Side-chain changes in a nanobody designed against LuxU

The target was LuxU, a phosphorelay protein from Vibrio vulnificus. The site lay on its helices and combined hydrophobic side chains with acidic residues, serines and a histidine. All structures and binding effects described here came from computational prediction, not from experiment.

Target sequence: MELLNQKKIASLTEEIGADNVPVLLEIFLSELESYLKVLCDATYSDKLVYLKDISHALKSSAASFGADALCHFAVEIDTRAKEGDALDETQDVVAMIDRLHQTQQAYLSWQANGF

Starting nanobody (VHH) sequence: EVQLVESGGGLVQPGGSLRLSCAASGFDFDDYYMYWVRQAPGKGLEWVATIAQFGYVTYYVDSVKGRFTISRDNAKKSLYLQMNSLRAEDTAVYYCARAKSIVGIFPGLVGGFDYRGQGTLVTVSS

Predicted starting complex, target first:
Amino acid sequence: MELLNQKKIASLTEEIGADNVPVLLEIFLSELESYLKVLCDATYSDKLVYLKDISHALKSSAASFGADALCHFAVEIDTRAKEGDALDETQDVVAMIDRLHQTQQAYLSWQANGF
Amino acid sequence: EVQLVESGGGLVQPGGSLRLSCAASGFDFDDYYMYWVRQAPGKGLEWVATIAQFGYVTYYVDSVKGRFTISRDNAKKSLYLQMNSLRAEDTAVYYCARAKSIVGIFPGLVGGFDYRGQGTLVTVSS
Repeated sequence: MELLNQKKIASLTEEIGADNVPVLLEIFLSELESYLKVLCDATYSDKLVYLKDISHALKSSAASFGADALCHFAVEIDTRAKEGDALDETQDVVAMIDRLHQTQQAYLSWQANGF
Repeated sequence: EVQLVESGGGLVQPGGSLRLSCAASGFDFDDYYMYWVRQAPGKGLEWVATIAQFGYVTYYVDSVKGRFTISRDNAKKSLYLQMNSLRAEDTAVYYCARAKSIVGIFPGLVGGFDYRGQGTLVTVSS
């Protein structure tokens, strides 16, 4: 599963125009940073509720930006939550932090290279 | 049937405040980014604000930052826009809109928002 799907990014670019892609990317990166900040905050209570909510949201936002690995993980967590399967703060929150960080770094590297 | 019904518009003096509401029905409200967009007389649609599916992340056009606050209540399937320090240039019809993606910040483009309401008129005048 790719961190960045270049075909989906190319489709998005064609749909909205190249001049608009940097605006959307900065908004998406801001979304990822906000989620990372909360999940990494040792004082935040209810991280499992937060993880469930953002996984539901990320199914759409990650798919739109071609973040396939993040989208796939978000779908897995959302499905487990809907089926009543236990989520684990030590395992699942850490895994989401890792995936969010990997995805963020991939987009920042792509942005730095000029698209 | 999808419905978005805006309310709370009206006439207000510069510096005043208004709170817009949008009642949603006919769809899974927490699946969508929600938007406020506006259309001033004789102009095209302008994106104003966006809120992510669970309200954890918000975005604003620069001209309204610090003055407008978007919020949502998923239990009530409702979207809000608190508008403070209103200016004459804020005069417009304000629309509630939904989309599955953030491309809705570009109103009128293919792949932008996929549904909008009828609008509510906000007039800021002395």

Residues were numbered sequentially along each chain, without an antibody numbering scheme. Each trial was made from, and compared with, the best design so far, called the reference.

Trial 1 changed I to V at position 105 and V to L at position 110, both in CDR3, and left predicted binding unchanged. The shorter residue 105 moved from target L24 to I27, while residue 110 still only grazed target E15. Neither change was kept.

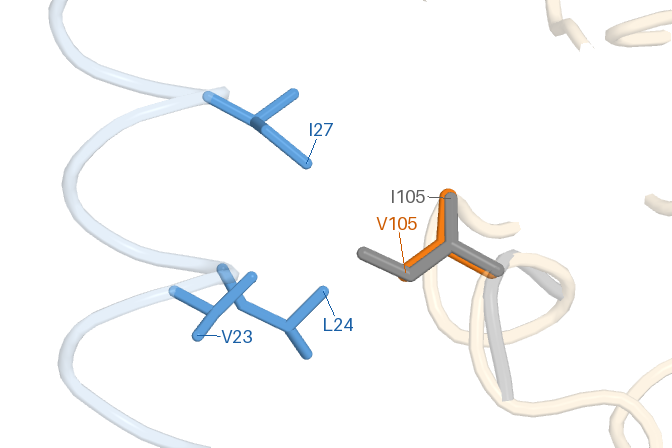
I to V at position 105 near target V23, L24 and I27, with the old side chain gray, the new one orange and target residues blue. Throughout, dashed lines are the polar contacts of just the one model drawn; a bond that most other predictions lack is treated as absent in the text.

Trial 2 combined L to Y at position 109 with V to L at position 110, and was predicted to weaken binding. Binder L109 had rested against target I16, but the variant could not be placed reliably. Since L110 had been tolerated in trial 1, the bulkier, more polar tyrosine was the likelier cause.

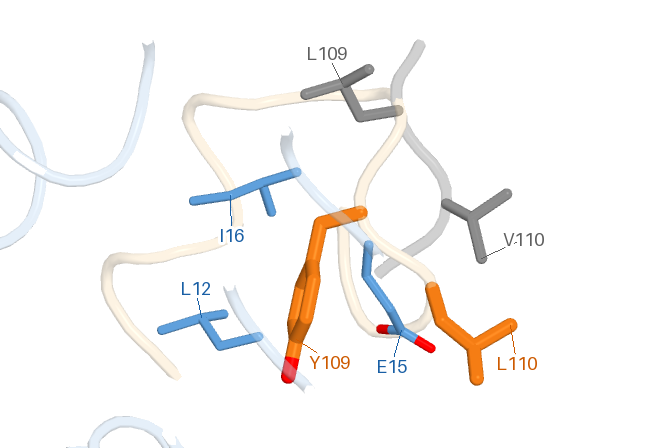
L to Y at position 109 and V to L at position 110 near target L12, E15 and I16, with the old binder overlaid on the new pose.

In trial 3, I to Y at position 105 and V to Y at position 110 gave about the same predicted affinity. Binder Y105 gave up target L24 and only brushed I27, while binder Y110 hydrogen-bonded to target N20. Elsewhere, new hydrogen bonds to target S60 and S64 replaced those to E31 and A57, apparently an even trade. The starting design remained the reference.

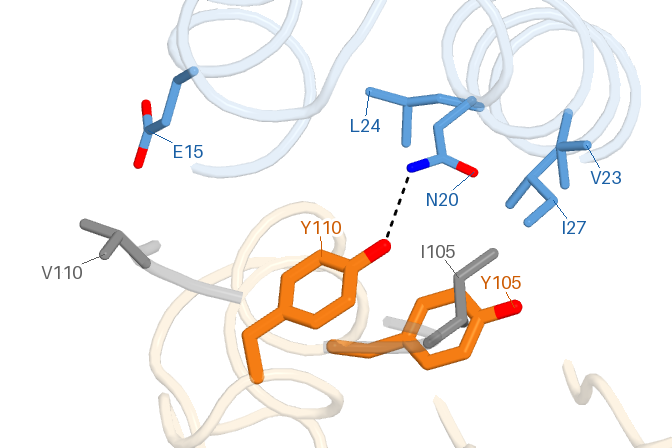
I to Y at position 105 and V to Y at position 110 near target E15, N20, V23, L24 and I27.

Trial 4 changed V to F at position 57, in CDR2, and predicted binding was greatly improved. Valine had reached only target Y35, whereas phenylalanine lay against E31, S34 and Y35. Binder Y59 also moved its hydrogen bond from the backbone of target I27 to E31. The broad ring probably covered helix surface that valine could not span. This design became the reference.

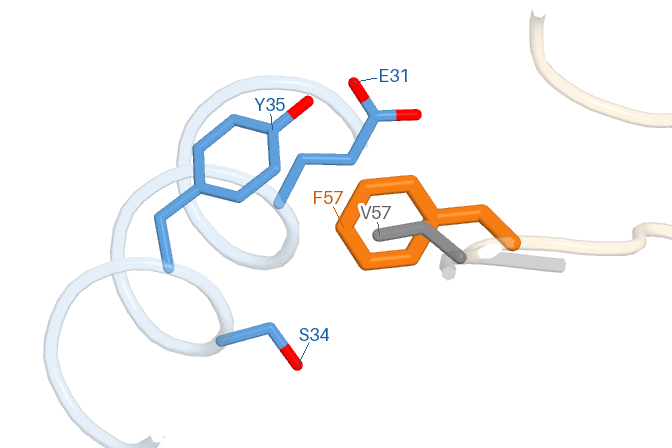
V to F at position 57 near target E31, S34 and Y35.

With Q to I at position 53, also in CDR2, trial 5 gave much lower predicted affinity. Both side chains contacted target A57, but binder Y33 lost its hydrogen bond to target E31. That bond had also disappeared in trial 3 without a net cost, so the contacts did not fully explain the drop. A branched, nonpolar residue may have fitted poorly here.

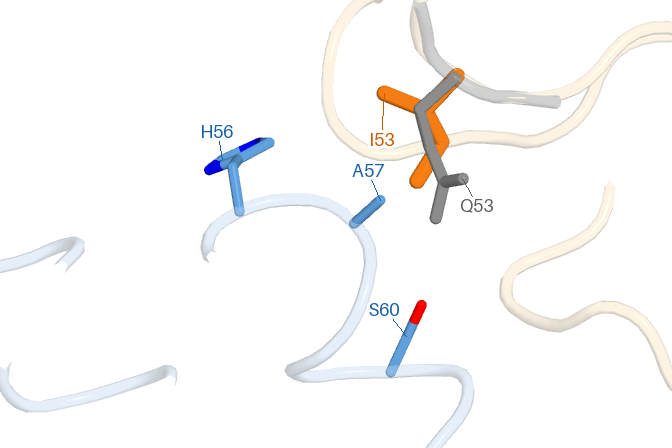
Q to I at position 53 near target H56, A57 and S60.

Trial 6 introduced V to P at position 103 and I to V at position 105, and was predicted to strengthen binding slightly. The pose shifted: residue 103 left target L24 for light contact with S60, S61 and S64, and residue 105 left target I27 to graze F65. Binder I102 reached target L12. Proline may have restrained CDR3, but neither change could be credited alone. Both were carried forward.

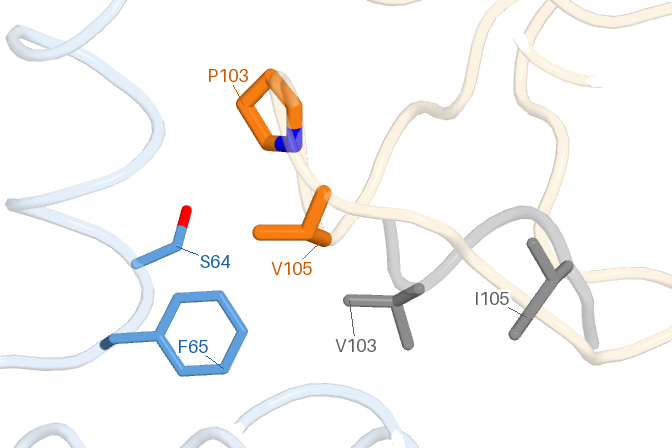
V to P at position 103 and I to V at position 105 near target S64 and F65, with the old binder overlaid on the new pose.

Trial 7 changed F to P at position 106, giving slightly higher predicted affinity. Phenylalanine had leaned on target L24, whereas proline made no lasting contact. However, binder S101 gained a hydrogen bond to target S64, and binder P103 settled against target I27, suggesting an indirect benefit through loop shape. This variant became the reference.

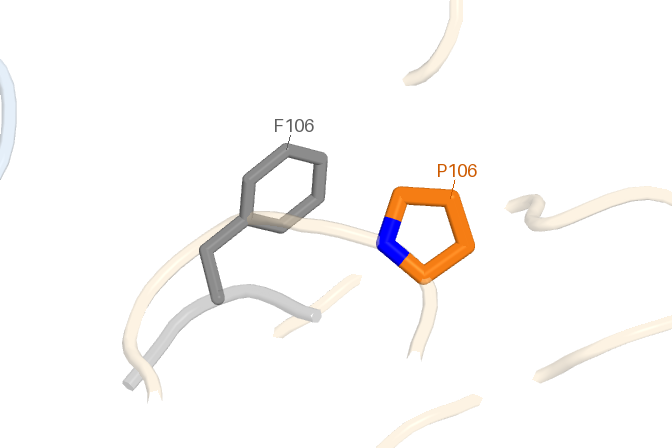
F to P at position 106, with the old binder overlaid on the new pose.

In trial 8, F to L at position 57 sharply reduced predicted binding. The ring had covered target E31, S34 and Y35, and without it no dependable pose emerged. Leucine is also hydrophobic, so the size or flatness of phenylalanine probably mattered.

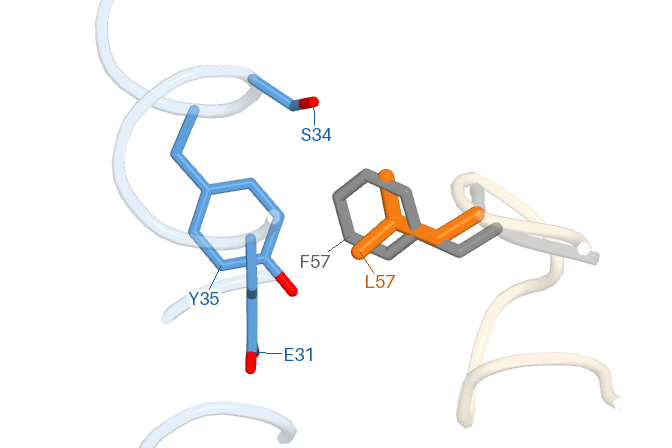
F to L at position 57 near target E31, S34 and Y35.

Trial 9 paired K to E at position 100 with P to V at position 103, and was predicted to weaken binding greatly. Residue 100 lost its faint contact with target S60, and residue 103 moved from target I27 and F65 to S60 and S61. The shifted pose also lost hydrogen bonds from binder Y59 and S101. Charge reversal, a looser loop or both could have been responsible.

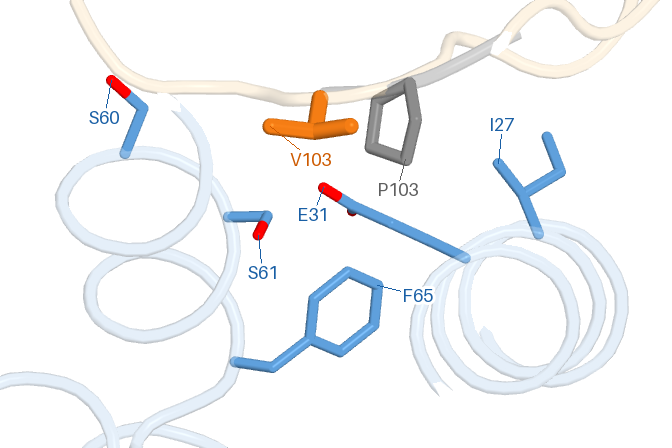
P to V at position 103 near target I27, E31, S60, S61 and F65.

After S to G at position 101 and P to L at position 103 in trial 10, predicted affinity was slightly lower. Glycine lacked the hydroxyl that had bonded to target S64, while leucine spread across target L24, S61, S64 and F65. Added loop flexibility may have outweighed the broader packing.

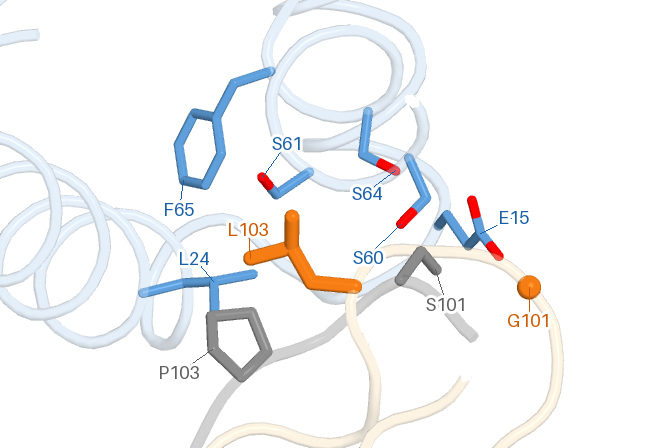
S to G at position 101 and P to L at position 103 near target E15, L24, S60, S61, S64 and F65, with the old binder overlaid on the new pose.

Trial 11 combined F to L at position 57 with S to G at position 101, and predicted binding was greatly reduced. Both the ring against target Y35 and the hydroxyl facing target S64 were removed, and the pose became uncertain. Judging from trial 8, the leucine alone could have accounted for this.

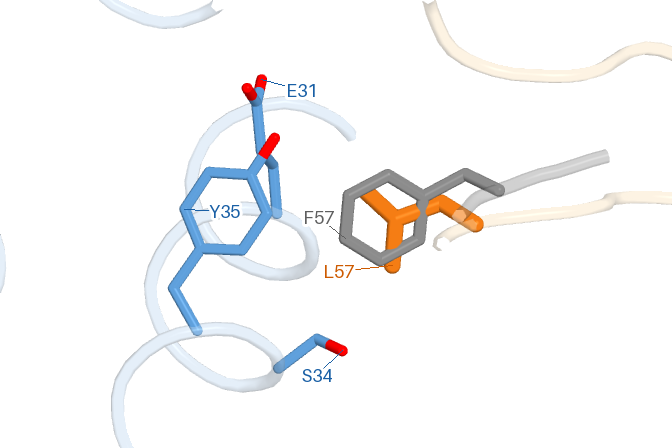
F to L at position 57 beside target E31, S34 and Y35.

Trial 12 changed F to V at position 57, restoring the starting residue, and predicted affinity was far lower. Without the ring against target E31, S34 and Y35, the binder could not be positioned with confidence. The CDR3 changes already adopted apparently could not compensate.

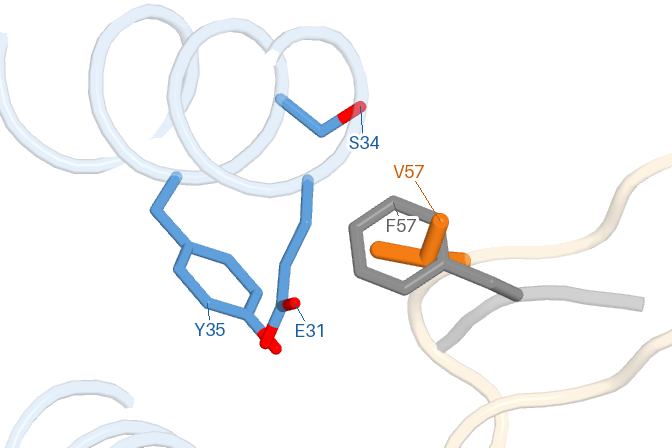
F to V at position 57 near target E31, S34 and Y35.

In trial 13, D to H at position 31, in CDR1, was predicted to weaken binding greatly. Aspartate had hydrogen-bonded to target H56, which the new histidine only skimmed. The pose shifted, binder F57 lost target S34, and binder Y59 and S101 lost their hydrogen bonds. A compact carboxylate probably suited the target histidine better than a second ring did.

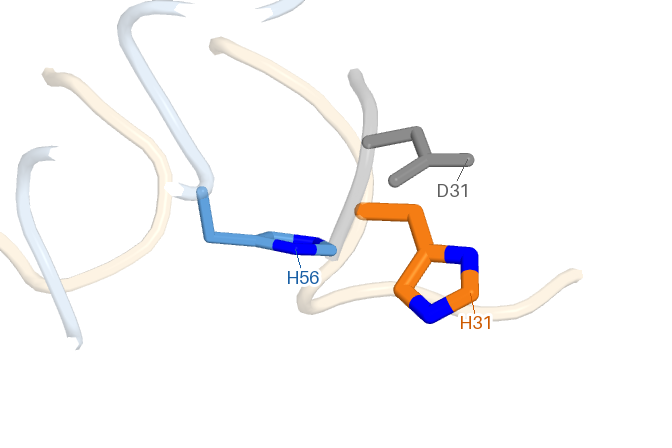
D to H at position 31 near target H56.

Trial 14 changed D to G at position 31, and predicted binding was slightly reduced. The glycine backbone bonded to target S60, while binder D28 and D30 took over hydrogen bonding to target H56. This compensation may explain why glycine cost less than histidine, although binder S101 lost target S64 and binder P103 lost target I27.

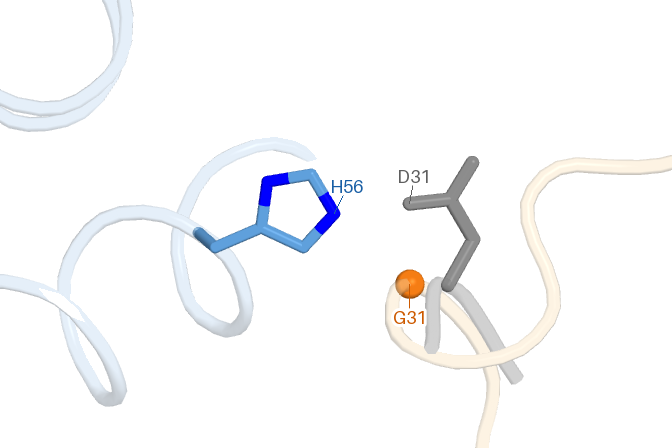
D to G at position 31 near target H56.

Trial 15 joined F to L at position 57 with V to L at position 110, and gave much lower predicted affinity. No reliable pose was found. Binder V110 had made only glancing contact with target I16 and N20, so the missing aromatic ring was again the likely cause.

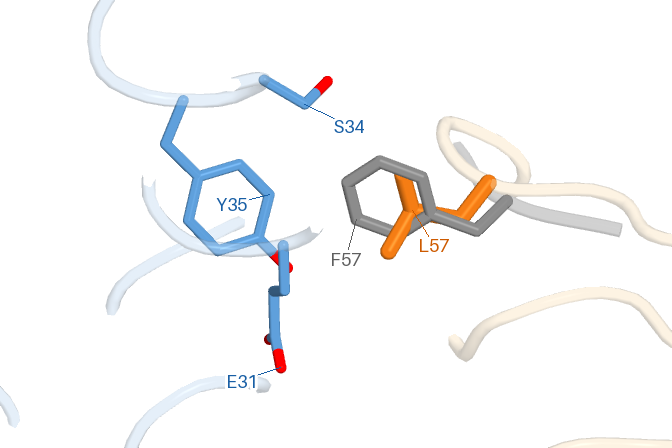
F to L at position 57 with target E31, S34 and Y35.

With S to A at position 101 and V to R at position 110, trial 16 left predicted binding essentially unchanged. Residue 101 traded its hydrogen bond to target S64 for packing against E15, and the arginine scarcely reached target N20. In the shifted pose, binder P106 replaced P103 against target I27, suggesting that CDR3 had comparable alternative arrangements. The changes were not kept.

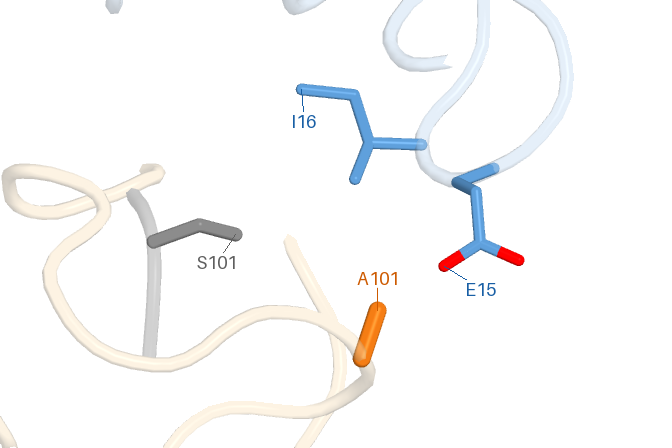
S to A at position 101 near target E15 and I16, with the old binder overlaid on the new pose.

Trial 17 changed P to F at position 103, and predicted affinity stayed level. As the pose shifted, residue 103 exchanged target I27 and F65 for L24, F28, S61 and S64, and binder S101 lost its hydrogen bond. The ring's wider coverage may have balanced what was lost, and the reference stood.

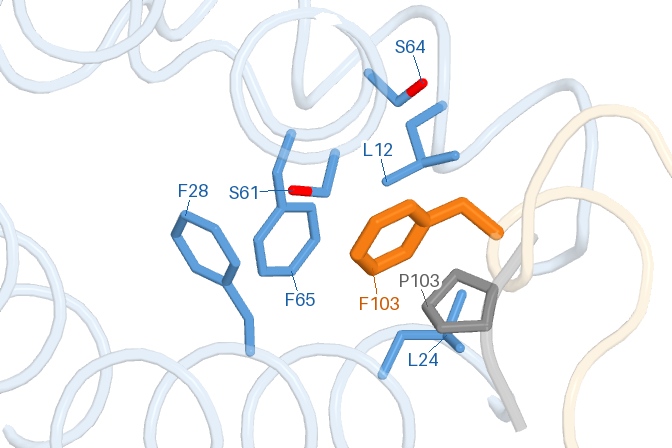
P to F at position 103 near target L12, L24, F28, S61, S64 and F65, with the old binder overlaid on the new pose.

The best design overall came from trial 7 and carried V to F at position 57, V to P at position 103, I to V at position 105 and F to P at position 106. Its predicted binding was greatly improved over the start, and its interface was modelled with moderate confidence.

Final nanobody sequence: EVQLVESGGGLVQPGGSLRLSCAASGFDFDDYYMYWVRQAPGKGLEWVATIAQFGYFTYYVDSVKGRFTISRDNAKKSLYLQMNSLRAEDTAVYYCARAKSIPGVPPGLVGGFDYRGQGTLVTVSS

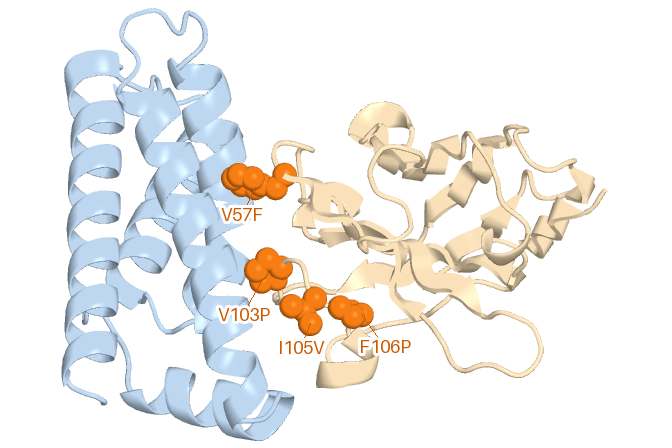
The whole final complex, with the target pale blue, the binder pale orange and side chains that differ from the start as orange spheres.

The predictions favored, above all, an aromatic ring at binder position 57, spanning target E31, S34 and Y35. They also favored aspartate at position 31, facing target H56, and glutamine at position 53, beside target A57. Binder Y33 and Y59 hydrogen-bonded to target E31, and binder F54 and Y56 covered the surface around target D53, though these four were never varied. In CDR3, the preferred design set nonpolar residues against target L24, I27 and F65 and had prolines at positions 103 and 106, but the gains were slight and phenylalanine served about as well at 103. The predictions argued against leucine or valine at 57, histidine at 31, isoleucine at 53, glutamate at 100 combined with valine at 103, and probably tyrosine at 109.